# A minibinder for the replicative helicase loader/inhibitor from Eubacteriales

Target sequence: MTRAEVTEIFAVLMMAYPNAEMFKAPDKDSLKAKLAPTITLWTTCLRDIDFWAAQQAVIRVCQTCKFPPTIAEMREAAEAVLHEVRSEISNAYLMARSELQLARLAGRTKEQALEGMPTRTQKVIEAMGGIDAFMPPDKKYFEMERFEQTYETMLRKNPIGLPGSTAGQRQITE

Starting binder: SLQEDLQRIYERFQRDLASGSGDPQEALSNFFRPAGIVFERYLNGDDPSEDELEALLRRRRRR

In silico complex, binder last:
């Protein structure tokens, strides 16, 4: 993450934890003097962390944790987000492949198999160019890498479980 | 104040998510980016004016 991106994370942390010790200072100049080196340290320690994952991670931490995260906790949370994304993608690929293999054995068409897949999986295959882009008639293997890349692109545009959605109605602030 | 300005940005984010009219990733960008700008200006002693804050609170689908 860049310094500007870490500053965005800190703005969110201040909203969620306005009474945290890290944000307590007698005046604006003291607060700046306290936070500036902390933001610099976070930037150095989190330079390799994906900002999209950090955005998801800070929202989750604010929903579940009484105290603001340490650098290590923030890293762990962002890495957990990426692990969950990769696990969802891998499972979606395996389920799509299994559905098509079962359809062939049962004498169902690949279009019928596609209609039985979850909505996001159908949209990913459509974005690839349709079912023949996922399962080419001239190949014995599925286009796993292209499916996984397309899935991740679509998932990052439409992340699940954001605060303020119908699924996440409770505010984190006190 | 900083907390009030950040709270207004957060309330817009909640409305954007609840409306369902936009891309969720754009709603995130319209939350995190303005929040960071306001926070950085506060730390630098260059607090945004009311007019500047209202400009930041305008919805931006494209950049």
């Amino acid at each position: 993450m860049t310094r500007a991106e870490v500053t965005e994370i800190f703005a969110v942390l201040m909203m969620a934890y306005p009474n945290a010790e890290m944000f307590k200072a007698p005046d604006k100049d003291s607060l700046k003097a306290k936070l500036a080196p902390t933001i610099t340290l976070w930037t150095t320690c989190l330079r390799d962390i994906d900002f999209w994952a950090a955005q998801q991670a800070v929202i989750r931490v604010c929903q579940t944790c009484k105290f603001p995260p340490t650098i290590a906790e923030m890293r762990e949370a962002a890495e957990a987000v990426l692990h969950e994304v990769r696990s969802e993608i891998s499972n979606a690929y395996l389920m799509a492949r299994s559905e098509l293999q079962l359809a062939r054995l049962a004498g169902r068409t690949k279009e019928q198999a596609l209609e039985g897949m979850p909505t996001r999986t159908q949209k990913v295959i459509e974005a690839m160019g349709g079912i023949d882009a996922f399962m080419p008639p001239d190949k014995k293997y599925f286009e796993m890498e292209r499916f996984e890349q397309t899935y991740e692109t679509m998932l990052r545009k439409n992340p699940i479980g954001l605060p303020g959605s119908t699924a996440g109605q409770r505010q984190i602030t006190e | 104040s900083l907390q009030e300005d950040l709270q207004r940005i957060y309330e817009r984010f909640q409305r954007d998510l609840a409306s369902g009219s936009g891309d969720p990733q754009e709603a995130l960008s319209n939350f995190f980016r303005p929040a960071g700008i306001v926070f950085e200006r506060y730390l630098n002693g260059d607090d945004p004016s009311e007019d500047e804050l209202e400009a930041l609170l305008r919805r931006r689908r494209r950049r």

All structures were modelled, and every judgement of binding came from a prediction of the interface, not a measurement.

## Arginine in place of Leu28

The first step put arginine in place of the binder's Leu28, a swap predicted to be strongly affinity-reducing. Leucine had rested against target Leu162, whereas the variant could not be placed reliably on the target. This largely nonpolar site probably accommodated a charge poorly.

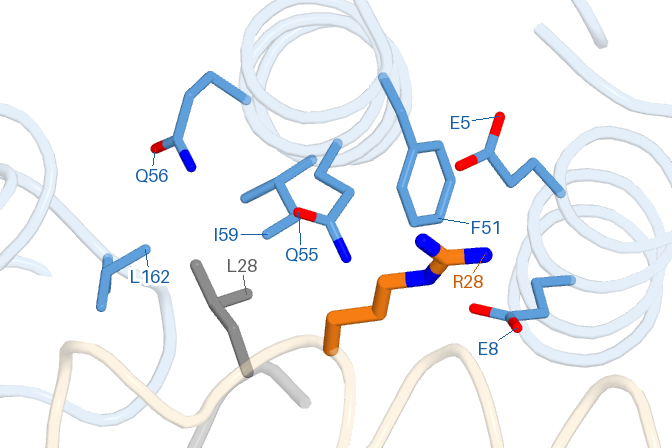
Arginine (orange) in place of Leu28 (gray), overlaid on the earlier pose, with target residues including Gln55, Ile59 and Leu162 in blue. Only one of the repeated predictions is pictured each time, with dashes for its possible hydrogen bonds; a bond that most other predictions lack is treated as absent in the text.

## Glutamate in place of Asn44

For glutamate in place of Asn44, the computed verdict was essentially unchanged binding. Asparagine had grazed target Lys32, and glutamate formed a salt bridge with it, perhaps too exposed to water to count for much. The starting binder remained the working design.

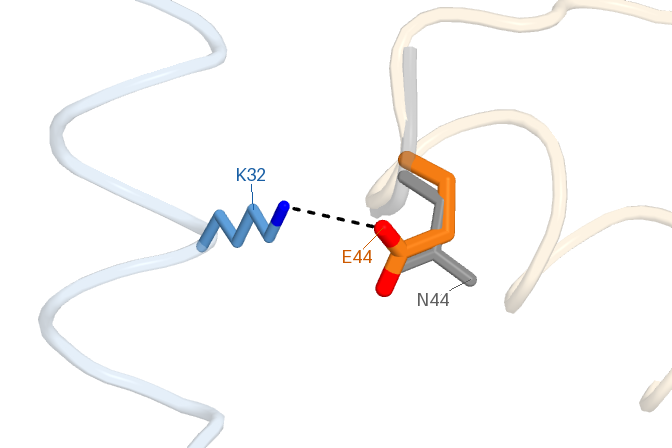
Glutamate in place of Asn44, with target Lys32.

## Histidine in place of Gln3, alanine in place of Leu17, leucine in place of Arg33

Introduced together, these swaps impaired predicted binding. His3 pressed closer to target Met14 and Pro18, and the backbone of Leu33 hydrogen-bonded to target Glu8, but Ala17 lost leucine's hold on target Leu162 and Gly164. The whole pose also shifted, so no single swap could be blamed.

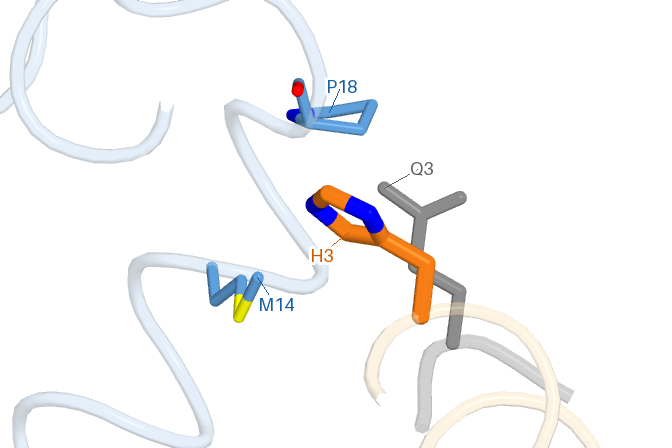
Histidine in place of Gln3, with target Met14 and Pro18.

## Methionine in place of Ala35

When methionine went in place of Ala35, predicted affinity rose. Alanine had scarcely reached target Ala11 and Met15, while methionine settled against both and against Val12. Its long, flexible side chain apparently filled vacant hydrophobic space. This variant became the working design.

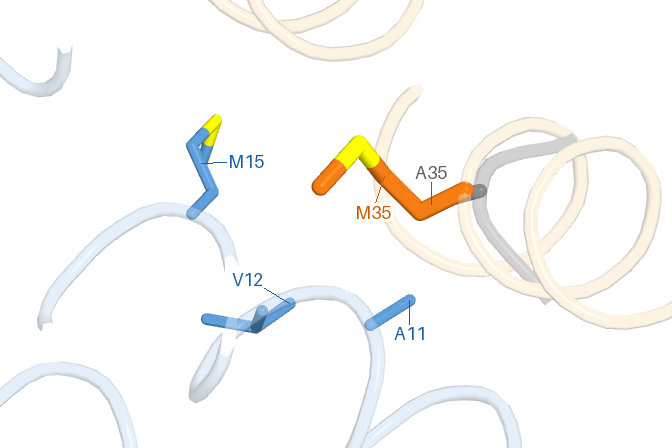
Methionine in place of Ala35, with target Ala11, Val12 and Met15.

## Methionine in place of Gln3, tyrosine in place of Phe39

This variant was a weaker binder than the working design in the prediction. Met3 lay against target Met15 and Pro18, which glutamine had only brushed. Tyr39 kept phenylalanine's contacts with target Phe10, Ala11 and Met14 but traded Leu35 for Thr7. A hydroxyl may have suited that greasy patch poorly, though the swaps were not separated.

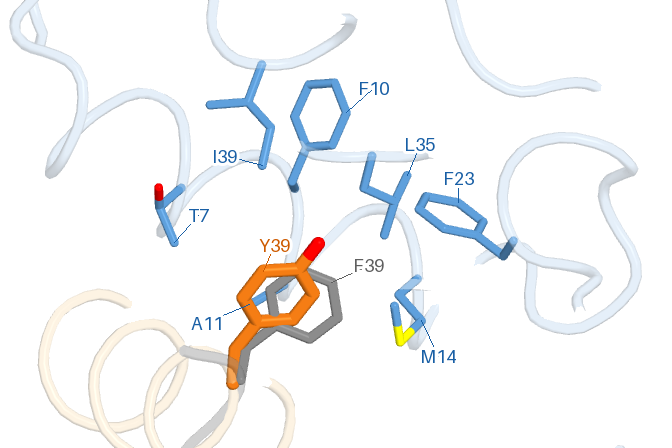
Tyrosine in place of Phe39, with target residues including Thr7, Phe10, Ala11, Met14 and Leu35.

## Glutamate in place of Tyr42

Glutamate in place of Tyr42 was predicted to be affinity-reducing. Tyrosine had lain against target Lys28, which glutamate hardly reached. A ring along the lysine's hydrocarbon stem seemed worth more than an opposite charge nearby, particularly as binder Asp47 had supplied one from the start.

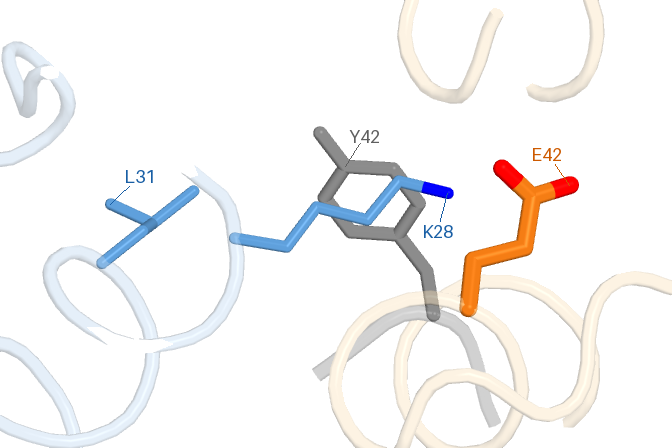
Glutamate in place of Tyr42, with target Lys28 and Leu31.

## Phenylalanine in place of Leu6

The computed verdict on phenylalanine in place of Leu6 was improved binding. Leucine had met target Met15, and the broader ring also covered Ala11 and Met14, plausibly burying more of the nonpolar face beside binder Met35. Phe6 joined the working design.

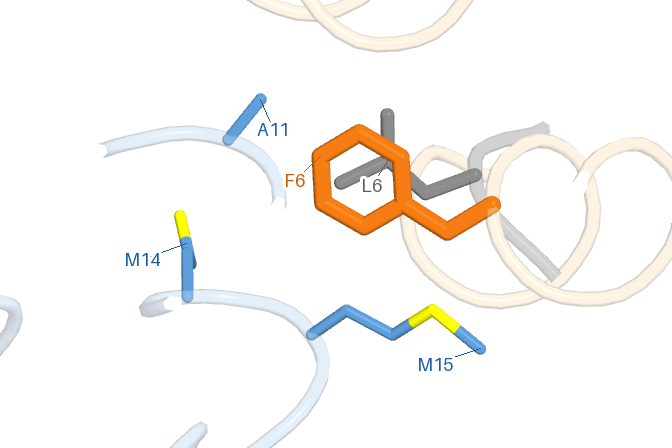
Phenylalanine in place of Leu6, with target Ala11, Met14 and Met15.

## Glutamate in place of Arg33

Introduced into this binder, glutamate in place of Arg33 had little effect on predicted binding. Both side chains only skimmed target Glu8, which may explain why reversing the charge mattered so little. The working design kept arginine.

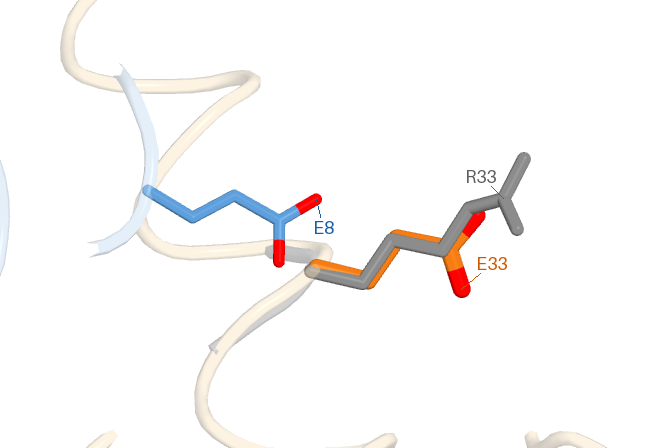
Glutamate in place of Arg33, with target Glu8.

## Arginine in place of Gln14, tyrosine in place of Arg33

With both swaps in the binder, predicted affinity held. Position 14 made no lasting target contact before or after, and Tyr33 stayed as marginal to target Glu8 as arginine had been. Neither swap was kept.

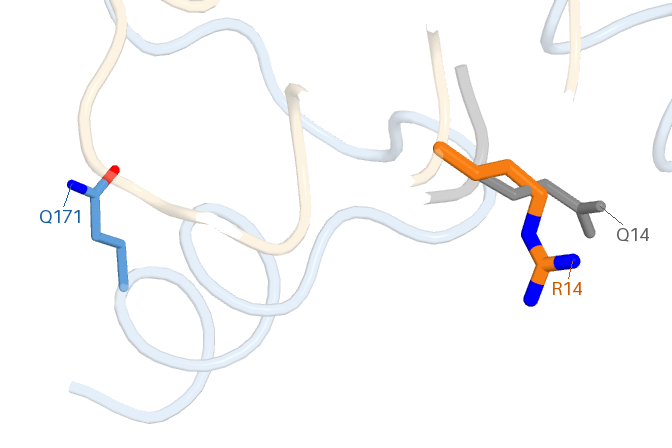
Arginine in place of Gln14, with target Gln171.

## Tyrosine in place of Leu28

The variant with tyrosine in place of Leu28 was modelled as about equally effective, and was set aside. Leucine had touched target Pro159 and Leu162; tyrosine instead leaned on target Ile59 and Gln56, hydrogen-bonding to the latter. Unlike arginine, this uncharged ring apparently replaced what it gave up.

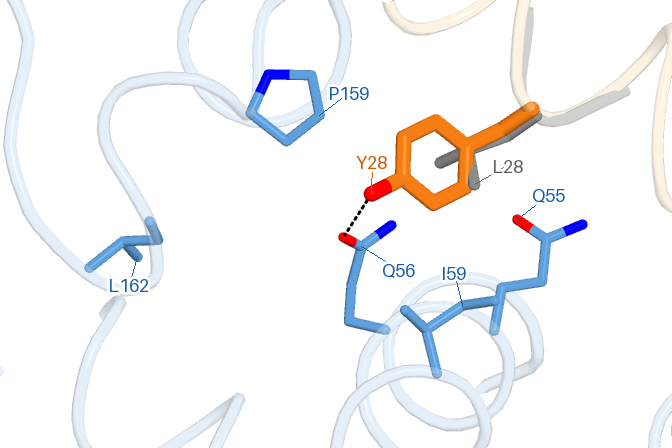
Tyrosine in place of Leu28, with target Gln55, Gln56, Ile59, Pro159 and Leu162.

## Aspartate in place of both Ser29 and Asn44

This pair was predicted to be affinity-enhancing. Serine had made no stable contact, whereas Asp29 hydrogen-bonded to target Gln55. Asp44 turned a hydrogen bond with target Lys32 into a salt bridge. Binder Gln25 also gained hydrogen bonds to target Gln55, Gln56 and the backbone of Lys157. Since a bridge from glutamate at 44 had made little difference, the network around Gln55 may have mattered more, but neither swap was isolated. Both entered the working design.

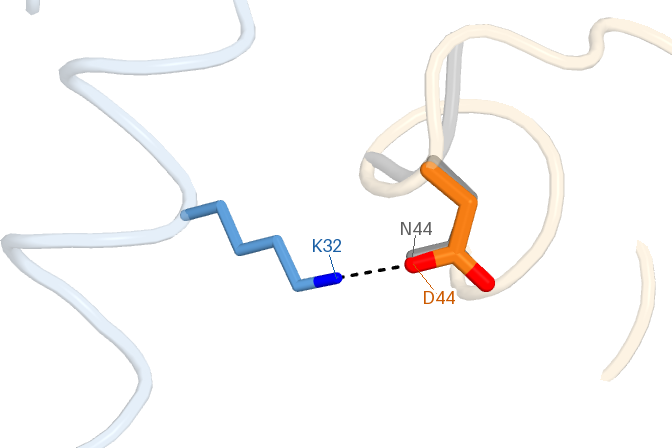
Aspartate in place of Asn44, with target Lys32.

## Isoleucine in place of Leu2

For isoleucine in place of Leu2, the computed verdict was roughly unchanged binding. Both isomers rested on target Met14, and contacts gained elsewhere, including a salt bridge from binder Arg33 to target Glu8, came with lost hydrogen bonds at binder Gln25. The working design retained leucine.

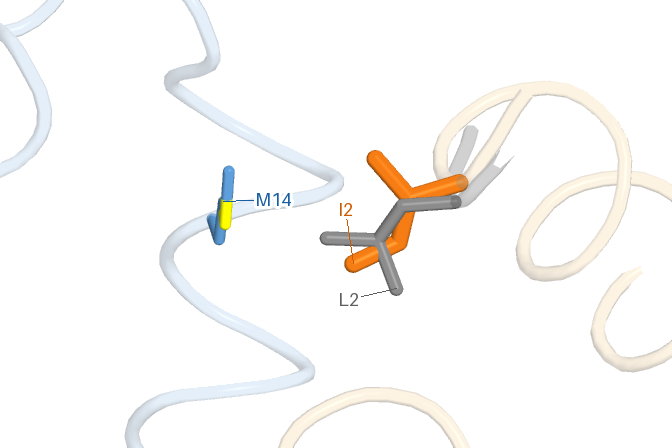
Isoleucine in place of Leu2, with target Met14.

## Alanine in place of Tyr10

Once introduced, alanine in place of Tyr10 left predicted binding about the same. Alanine still touched target Met15, suggesting that the ring was dispensable in this design. Tyrosine nevertheless stayed.

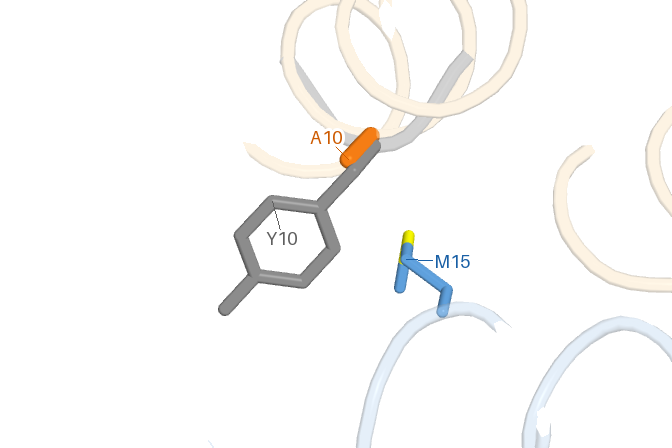
Alanine in place of Tyr10, with target Met15.

## Glutamine in place of Arg12, serine in place of Asp23, tyrosine in place of Arg60

When these swaps went in, predicted affinity held, and none was adopted. Positions 12 and 60 remained clear of the target. Ser23 lay against target Lys157 as aspartate had, so that contact did not appear to need a negative charge.

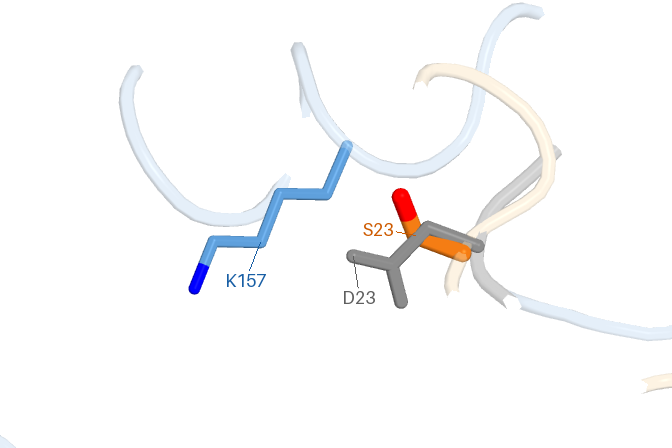
Serine in place of Asp23, with target Lys157.

## Isoleucine in place of Phe31

The variant with isoleucine in place of Phe31 was a far weaker binder in the prediction. The ring had covered target Val12 and Met15, while isoleucine kept no consistent contact, and binder Met35 lost target Ala11. Hydrophobicity alone seemed insufficient without the ring's reach and shape.

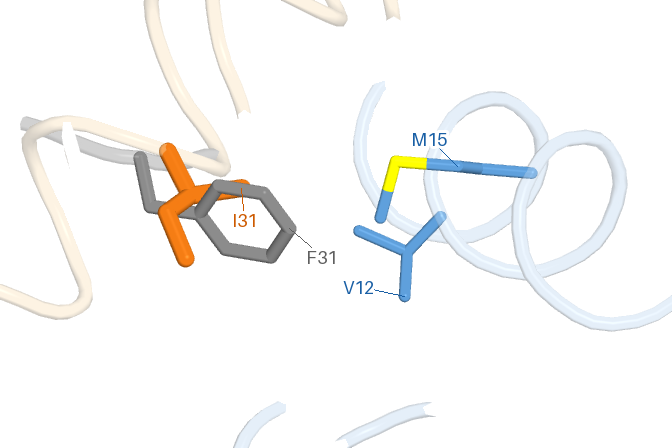
Isoleucine in place of Phe31, with target Val12 and Met15.

## Glutamine in place of Phe6

Glutamine in place of Phe6 was predicted to be affinity-reducing. It still touched target Met15 and hydrogen-bonded to the backbone of target Ala11, but lost the ring's packing against Ala11 and Met14. As with leucine, less nonpolar coverage was the likely cost.

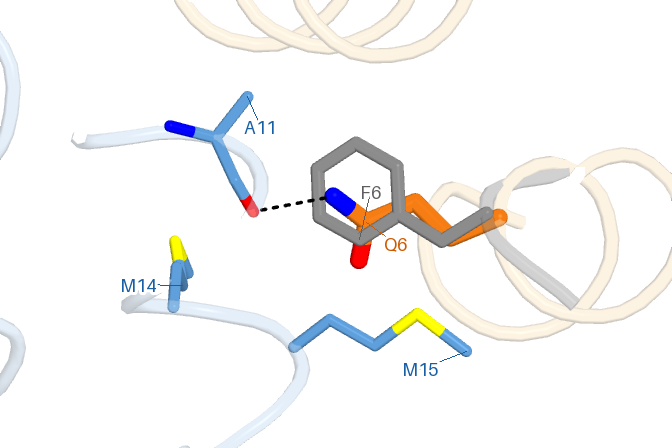
Glutamine in place of Phe6, with target Ala11, Met14 and Met15.

## Isoleucine in place of Leu2, proline in place of Asp23, glutamate in place of Arg33

The computed verdict on this combination was improved binding. Each position kept its partner: Ile2 on target Met14, Pro23 on target Lys157 and Glu33 faintly near target Glu8. Elsewhere, binder Gln3 hydrogen-bonded to the backbone of target Met14, and binder Gln14 and Leu17 met target Gly164 and Leu162, respectively. Ile2 and Glu33 had each been neutral in earlier designs, so proline may have helped by stiffening the loop before the second helix, but it was never tried alone. All three passed into the working design.

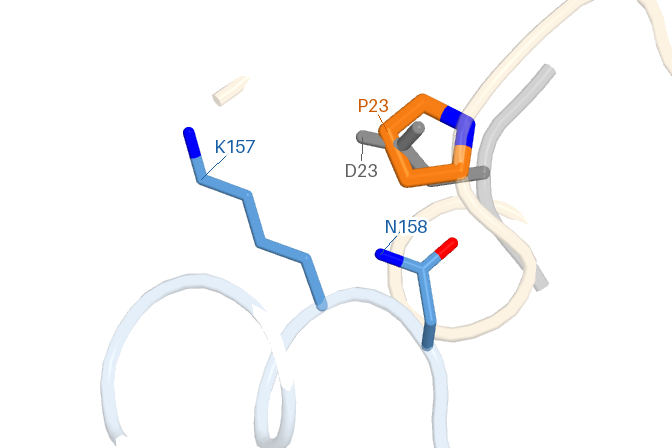
Proline in place of Asp23, with target Lys157 and Asn158.

## Tryptophan in place of Tyr42, proline in place of Asp44

Introduced together, these swaps impaired predicted binding. Trp42 extended tyrosine's contact with target Lys28 to Met14 and Leu31, but Pro44 gave up the salt bridge to target Lys32, and binder Ile2 lost target Met14. Proline may have distorted the helix or tryptophan crowded its neighbours; the pairing left this open.

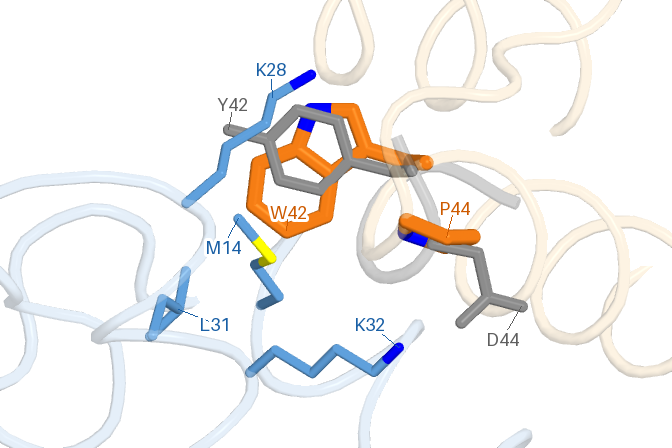
Tryptophan in place of Tyr42 and proline in place of Asp44, with target Met14, Lys28, Leu31 and Lys32.

## Phenylalanine in place of Gly36, tyrosine in place of both Phe39 and Asp44

With these swaps in the binder, predicted affinity fell. Phe36 pressed on target Thr7 and Glu8, which glycine had only skirted. Tyr39 lost target Phe10, and Tyr44 lay against target Lys32 without the salt bridge. Binder Ile2 and Phe6 also lost contacts, suggesting that the added bulk disturbed the fit, though no swap could be singled out.

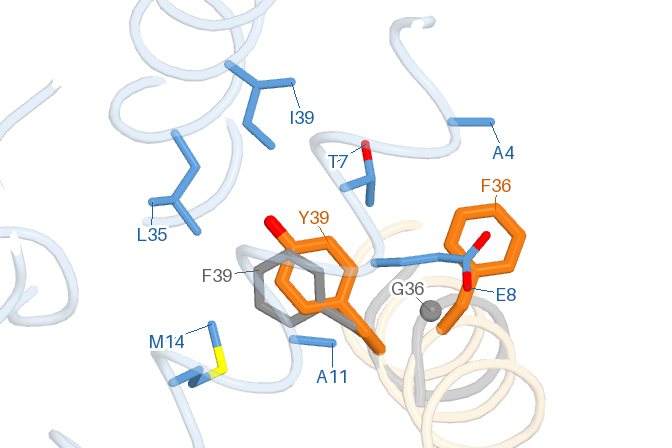
Tyrosine in place of Phe39 and phenylalanine in place of Gly36, with target residues including Thr7, Glu8, Ala11, Met14 and Leu35.

## The final design and the target's preferences

The best design overall carried Ile2, Phe6, Pro23, Asp29, Glu33, Met35 and Asp44. It had a confidently modelled interface and was predicted to bind far better than the starting binder.

Final sequence: SIQEDFQRIYERFQRDLASGSGPPQEALDNFFEPMGIVFERYLDGDDPSEDELEALLRRRRRR

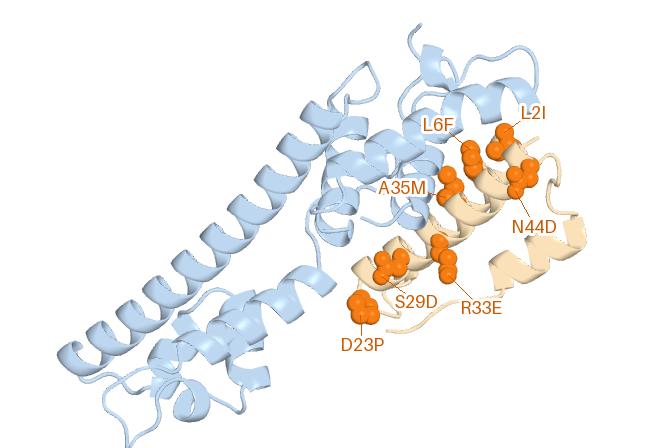
The final complex, with the target pale blue, the binder pale orange and side chains differing from the start as orange spheres.

The predictions favored, above all, close nonpolar coverage of target Ala11, Val12, Met14 and Met15, supplied by phenylalanine at binder positions 6 and 31 and methionine at 35. Binder Phe32 and Phe39 extended this surface toward target Ile59 and Leu35, respectively, although Phe32 was never varied. Position 28 accepted leucine or tyrosine, and position 42 did better with tyrosine than glutamate against target Lys28.

Around that core, the favored design placed binder Gln25 and Asp29 in hydrogen bonds with target Gln55, Pro23 against target Lys157, and Asp44 and Asp47 opposite target Lys32 and Lys28. The individual worth of these contacts remained uncertain. Binder positions 2, 10 and 33 tolerated change.

The predictions argued most strongly against arginine at binder position 28 and isoleucine at 31, and also against glutamine at 6 and glutamate at 42. Tyrosine at 39 and proline or tyrosine at 44 appeared only in unfavorable combinations, and so warranted caution.